Student: The target is cofilin, with this sequence: MSSGVQPTQECLEKFQELKTGKKLTYVIYGLSEDKRSIVVLKASEDKDFDSFVAELPEKDCRWAVYDFEFTLPGGEGVRNKLCFIVWSPDDASVKNKMIFASSKEAIRRRLDGIHTEIQATDFSEITKDALFEKATRK

The starting binder is a nanobody: EVQLVESGGGLVQPGRSLTLSCAASGFIFSEALMGWYRQAPGKQRELVAAIFGSKSYYADSVKGRFTISRDNAKNSIYLQMNSLRPEDTALYYCAREVEVPGGSYNVWGQGTQVTVSS

Structure prediction before any mutation:
Amino acid sequence: MSSGVQPTQECLEKFQELKTGKKLTYVIYGLSEDKRSIVVLKASEDKDFDSFVAELPEKDCRWAVYDFEFTLPGGEGVRNKLCFIVWSPDDASVKNKMIFASSKEAIRRRLDGIHTEIQATDFSEITKDALFEKATRK
Amino acid sequence: EVQLVESGGGLVQPGRSLTLSCAASGFIFSEALMGWYRQAPGKQRELVAAIFGSKSYYADSVKGRFTISRDNAKNSIYLQMNSLRPEDTALYYCAREVEVPGGSYNVWGQGTQVTVSS
Repeated sequence: MSSGVQPTQECLEKFQELKTGKKLTYVIYGLSEDKRSIVVLKASEDKDFDSFVAELPEKDCRWAVYDFEFTLPGGEGVRNKLCFIVWSPDDASVKNKMIFASSKEAIRRRLDGIHTEIQATDFSEITKDALFEKATRK
Repeated sequence: EVQLVESGGGLVQPGRSLTLSCAASGFIFSEALMGWYRQAPGKQRELVAAIFGSKSYYADSVKGRFTISRDNAKNSIYLQMNSLRPEDTALYYCAREVEVPGGSYNVWGQGTQVTVSS
């Protein structure tokens, strides 16, 4: 086990709901108030990417899984890939950044089927183009 | 009431070592997140290292060269700086991070100057 905190059962349930249920577009995770657990902060069916980005706080850390839908160039058909997003903005407290860094493995290893990971410290790194590039990288 | 007093700065040659100390008072030291920041002339103050409980963080520019430690009995943190480079020249500040609703702020010491030059 890593030295970080562990996800609650709800974290795993919401991930499975997203992965298999075809209703959820994203799930956002964060620290519980006492900072002893990883918890679900939001689960959403909203397909608007800008709405997802608006959920990311300027002064706190989040993890998220986003079911990224895209169309391949030159081909047809829609593809979906699960993107794991690590949001660790510069203005977040040092304490939270340390806890998030040490806890990443604890949550990441529970999220089977993740194809793409993005780590971001500001909003310019969370764009559809960035997700597309990562999702199509071989 | 809260006081942070740094010491140990000075002029050293490149490649040498220096240990900074910060004595703290006025809060429950063992429960605090403590850190070292530095500010070079004309630059913004930047985090160098932080310690909370047994966990430590280091800026990439100092990883492997600097070590932060704490002694709860002496209400002190230390920064062991090895393999010093001219770019480590800065005013070094001890800080205590205080969490508040919606963010955090630091309580700062007065700083101690480290100058690395031949």

All structures and binding outcomes here are computed by a model, not measured.

With each chain numbered sequentially, binder E97 in CDR3 rests against target S93 and V94 and hydrogen-bonds to the backbone of V94 and K95. Is E97Y predicted to strengthen binding?

Tutor: No, predicted binding gets far weaker, and no reliable pose emerges. A bulky tyrosine probably cannot reproduce glutamate's backbone hydrogen bonds. The starting design stays.

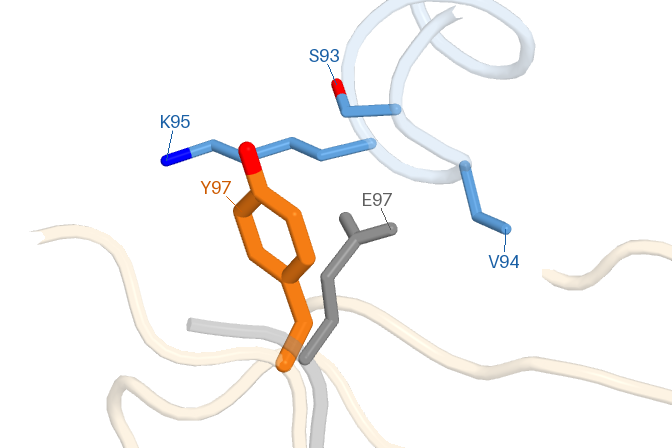
E97Y is overlaid on the earlier pose, with the old side chain gray, the new one orange and target S93, V94 and K95 blue. Dashes in these pictures mark polar contacts in a single prediction; the text goes by what most predictions agree on, which may be fewer bonds.

Student: Binder F52 in CDR2 touches target K95, and binder E99 in CDR3 forms salt bridges with target K35 and K95. How does F52T/E99A compare with the start?

Tutor: It is predicted to bind much more weakly, with an uncertain placement. Losing the aromatic ring, the negative charge or both could be responsible.

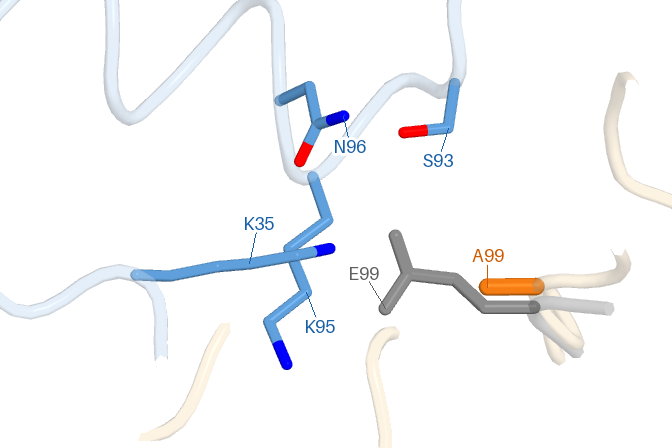
E99A is overlaid on the earlier pose near target K35, S93, K95 and N96.

Student: E99P/S104D replaces that same glutamate and binder S104, which lies against target S93. Is it likely to strengthen predicted binding?

Tutor: No, it is expected to weaken it greatly, and there is no trustworthy pose. Proline cannot form salt bridges, and an acid at 104 apparently does not compensate.

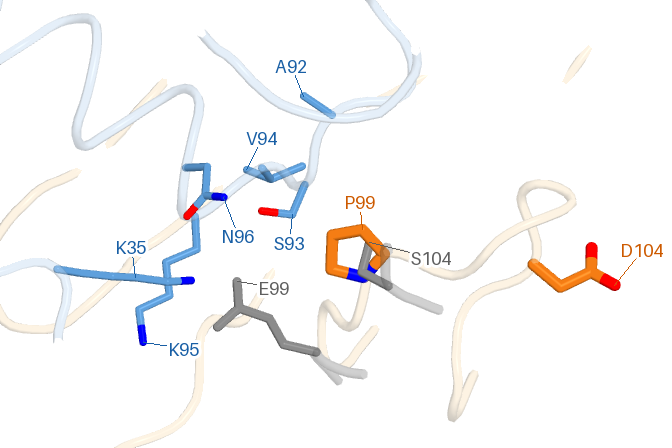
E99P/S104D is overlaid on the earlier pose near target K35, S93 and K95.

Student: Binder K55 touches target S3 and hydrogen-bonds to its backbone, while binder N106 has no steady contact. How would you categorise K55L/N106L?

Tutor: Affinity-reducing in the prediction, so the start remains the best design so far. Leucine's side chain cannot make that hydrogen bond, but with paired mutations and no dependable pose, the cause is unclear.

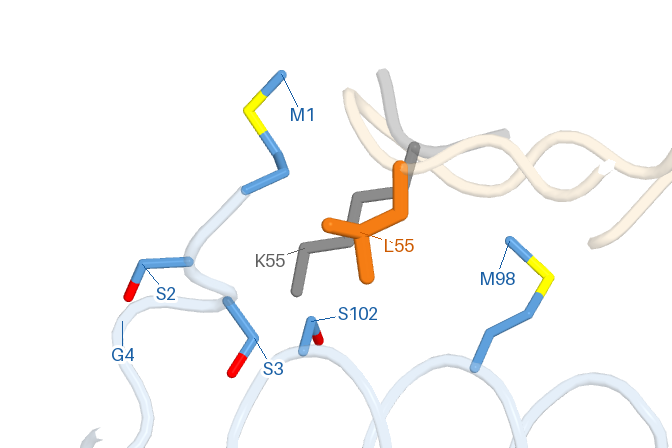
K55L is shown with target S3, M98 and S102.

Student: Binder S56 in CDR2 only grazes target M98. Does S56M strengthen predicted binding?

Tutor: Yes, it strengthens modelled binding, and S56M is carried forward. Methionine also just brushes M98, so the contacts do not explain the gain.

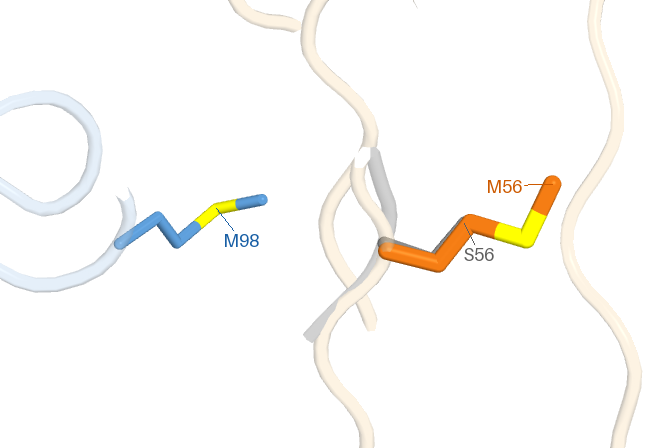
S56M is shown beside target M98.

Student: How does S104N, at the binder serine touching target S93, compare with the best design so far?

Tutor: It is expected to bind far more weakly. The model cannot place it reliably, leaving it unclear why so modest a mutation costs so much.

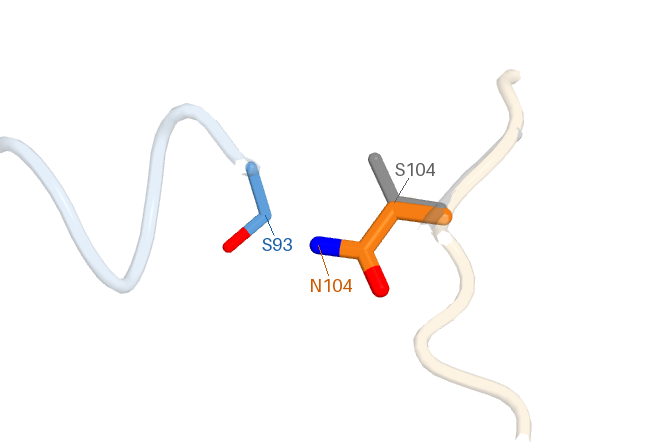
S104N is overlaid on the earlier pose beside target S93.

Student: E97D/S104R changes that serine and shortens the binder glutamate that bonds to the backbone of target V94 and K95. Is it predicted to strengthen binding?

Tutor: No, predicted binding is much weaker, with no settled pose. Aspartate keeps the charge but may fall short of the backbone, and the arginine could also contribute.

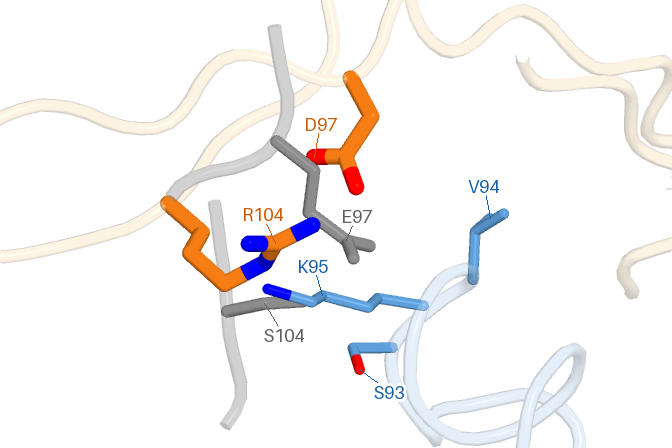
E97D/S104R is shown with target S93, V94 and K95.

Student: How would you categorise E97W, which puts a large ring in place of that backbone-bonding glutamate?

Tutor: Strongly affinity-reducing, by prediction, and again without a credible pose. Together, the tyrosine, aspartate and tryptophan designs suggest that this site needs both glutamate's reach and its carboxylate.

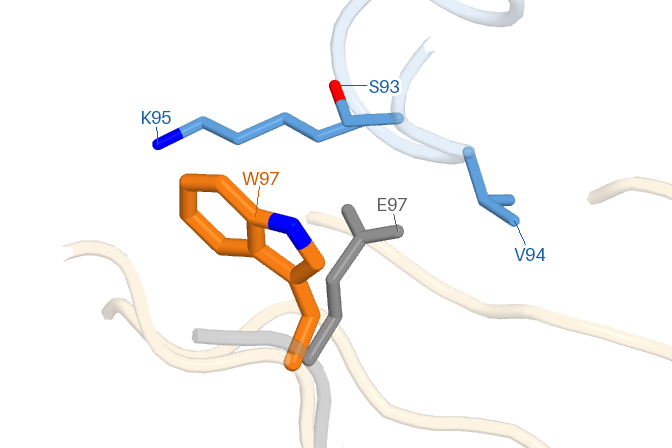
E97W is overlaid on the earlier pose near target S93, V94 and K95.

Student: Binder E31 in CDR1 hardly reaches target K95, while binder F52 now lies against K95 and I99. Does E31R/F52W strengthen binding in the model?

Tutor: No, computed binding gets far weaker and the pose is uncertain. Arginine may repel the target lysine, or tryptophan may crowd its helix. The best design so far still carries only S56M.

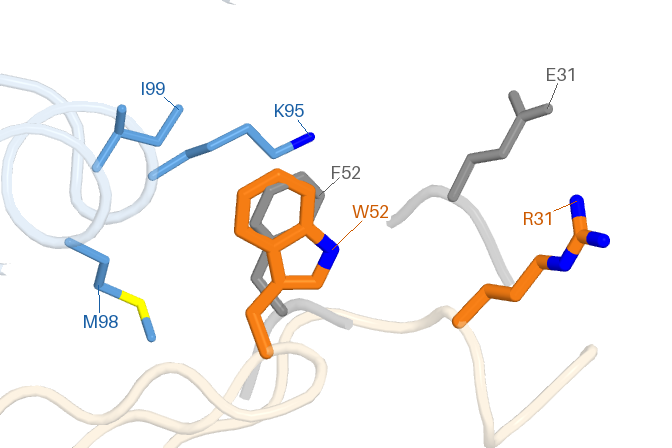
E31R/F52W is shown with target K95, M98 and I99.

Student: Binder L33 in CDR1 contacts target V94 and K95, and binder Y57 in CDR2 contacts target M98. How does L33T/Y57M compare?

Tutor: It is predicted to bind more tightly, and both mutations are kept. T33 retains only K95, while M57 spreads across target V94, K97 and M98. Binder A50 gains M98 and binder K55 gains M98 and I99, although binder L47 loses V94. A smaller residue at 33 and a flexible one at 57 may let CDR2 settle against the helix, but neither can be credited alone.

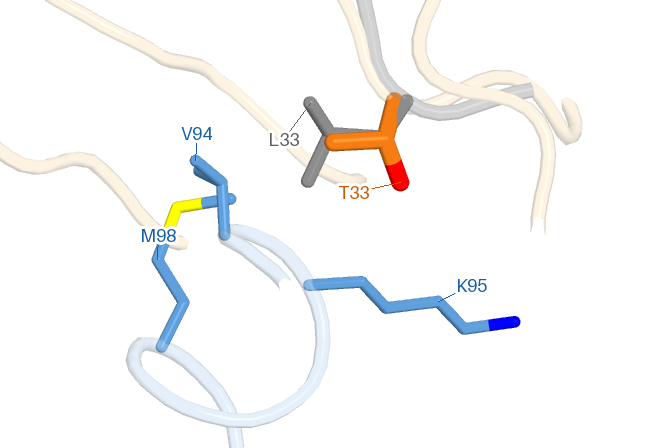
L33T is shown with target V94, K95 and M98.

Student: Binder I51 skims target M98, and binder S104 now only skims target S93. Is I51L/S104R likely to strengthen predicted binding?

Tutor: No, it is expected to weaken it greatly. L51 stays marginal, while R104 touches S93 and hydrogen-bonds to the backbone of target D91. However, the binder shifts position, so accommodating these mutations may disturb the rest of the interface.

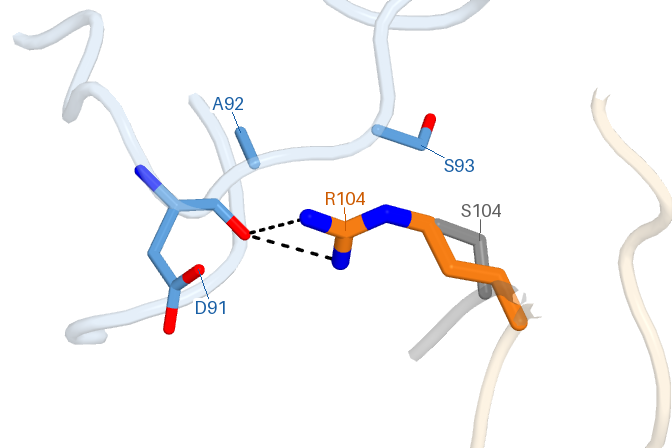
S104R is shown with target D91, A92 and S93.

Student: How would you categorise S104H alone, replacing that light touch on target S93?

Tutor: Affinity-enhancing in the prediction, so it joins the best design so far. H104 hydrogen-bonds to the backbone of target D91 and S93 and sits against A92 and S93, while binder A50 gains target V94. Its compact polar ring plausibly suits this loop by offering both a packing surface and hydrogen bonds.

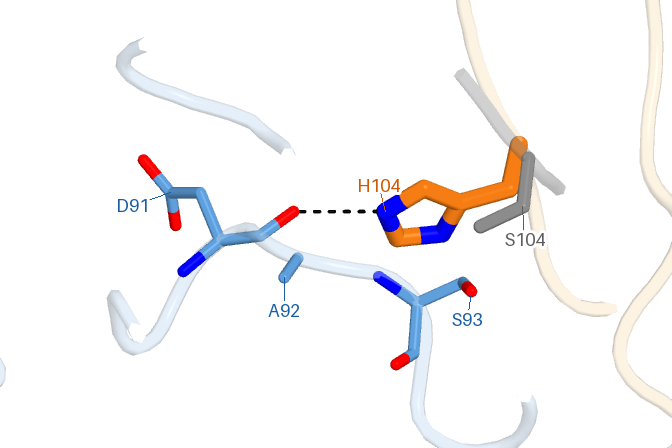
S104H is shown with target D91, A92 and S93.

Student: Binder K55 now contacts target M98, I99 and S102, and binder M56 grazes M98. Does K55L/M56S strengthen predicted binding?

Tutor: Yes, modelled binding strengthens, and both are carried forward, restoring the original serine at 56. L55 rests on M98 and I99, and S56 still only grazes M98. Leucine plausibly suits that hydrophobic patch, though its effect is not isolated. K55L also appears in an earlier, lower-ranked design, so the background or the accompanying mutation seems to matter.

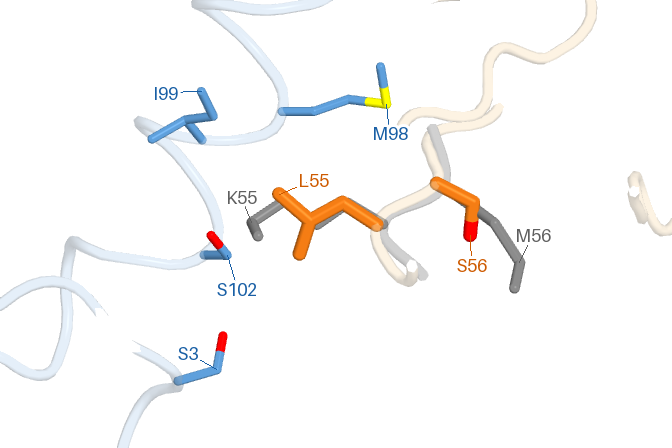
K55L/M56S is shown with target S3, M98, I99 and S102.

Student: Binder M57 covers target V94, K97 and M98, and binder H104 bonds to the target loop at D91 and S93. How does M57K/H104L compare with the best design so far?

Tutor: It is expected to bind more weakly. K57 keeps only M98, and L104 touches S93 without hydrogen bonds. Binder A50 loses V94, and binder E99 loses its salt bridge to target K35 and its hydrogen bond to S93. Lysine may be unwelcome near target K97, and leucine lacks histidine's polar atoms.

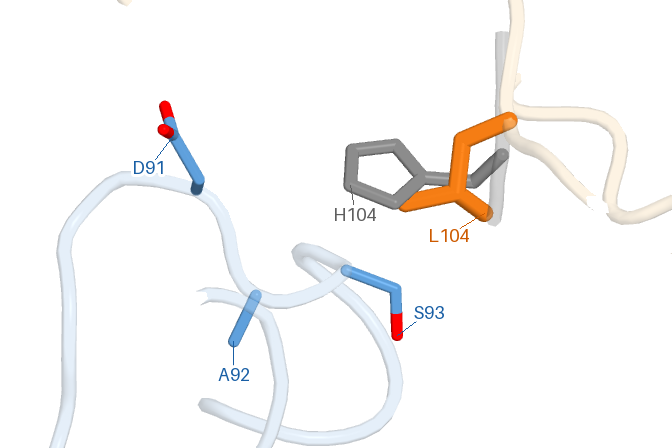
H104L is shown with target D91, A92 and S93.

Student: Binder T33 sits against target K95. Is T33E likely to strengthen modelled binding?

Tutor: No, it is predicted to weaken it. E33 touches target V94, K95 and M98 but forms no salt bridge. Meanwhile binder E99 loses its bridge to K95, and binder A50 and M57 lose V94. The longer, charged side chain seems to disrupt its neighbours' contacts.

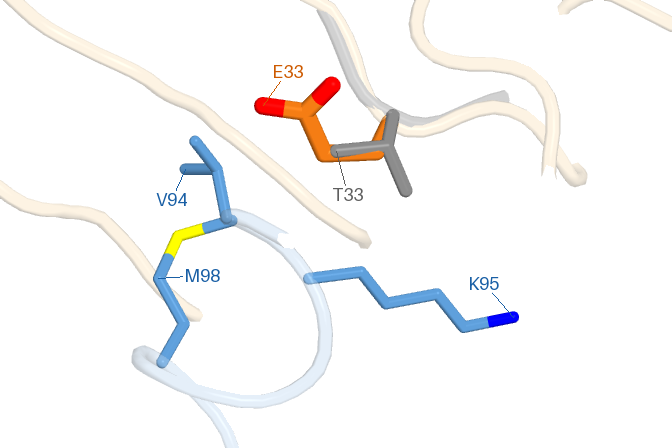
T33E is shown with target V94, K95 and M98.

Student: With binder T33 still on target K95 and binder L55 on target M98 and I99, how would you categorise T33V/L55I?

Tutor: Affinity-reducing, as computed, so neither is kept. V33 adds target V94, but binder L47, which had regained that contact, loses it, as do A50 and M57. I55 keeps M98 and trades I99 for S102. Even small changes in polarity and branching may alter the fit against the helix.

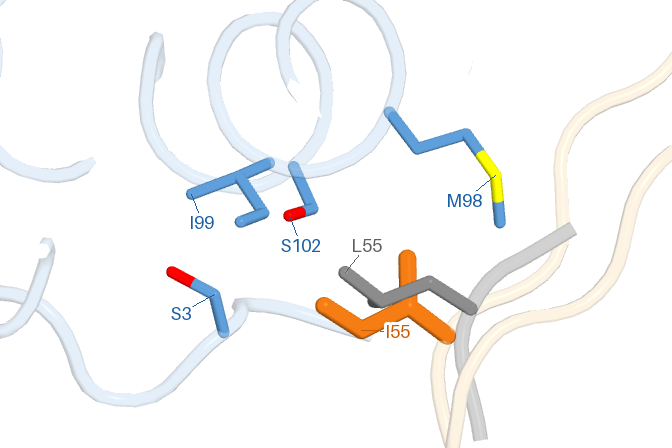
L55I is shown with target S3, M98, I99 and S102.

Student: Which design is best overall?

Tutor: The one carrying L33T/K55L/Y57M/S104H. It is predicted to bind far better than the start, with a confidently modelled interface. Its sequence is: EVQLVESGGGLVQPGRSLTLSCAASGFIFSEATMGWYRQAPGKQRELVAAIFGSLSMYADSVKGRFTISRDNAKNSIYLQMNSLRPEDTALYYCAREVEVPGGHYNVWGQGTQVTVSS

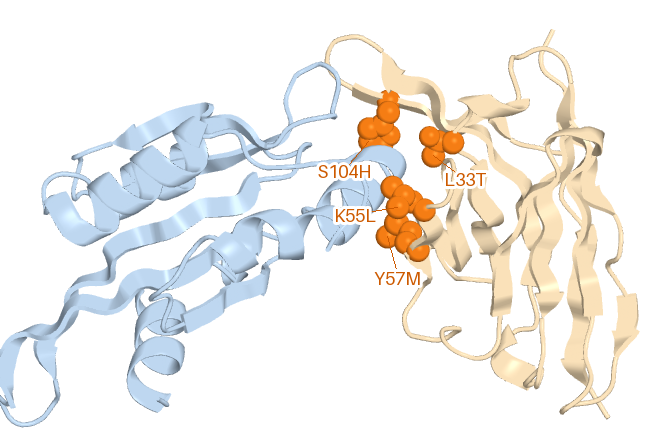
The whole final complex shows the target in pale blue and the binder in pale orange, with side chains that differ from the start as orange spheres.

Student: What does this target want from a binder?

Tutor: The predictions favor a polar CDR3 where the target's loop meets its helix. Binder E97 hydrogen-bonds to the backbone of V94 and K95, binder E99 pairs with K35 and K95 and bonds to S93, and binder H104 holds the backbone of D91 and S93.

Along the helix, they favor hydrophobic side chains. Binder L47, A50 and M57 cover target V94, while binder F52 and L55 cover target M98 and I99. At binder position 33 they favor a small threonine against K95, which may leave V94 free for those neighbours.

They argue against replacing E97, E99 or F52, although the last two change only alongside other mutations. They also disfavor glutamate at 33, asparagine at 104, and the designs with aspartate, arginine or leucine at 104. An added contact is no guarantee of predicted improvement when it shifts the binder or costs contacts elsewhere.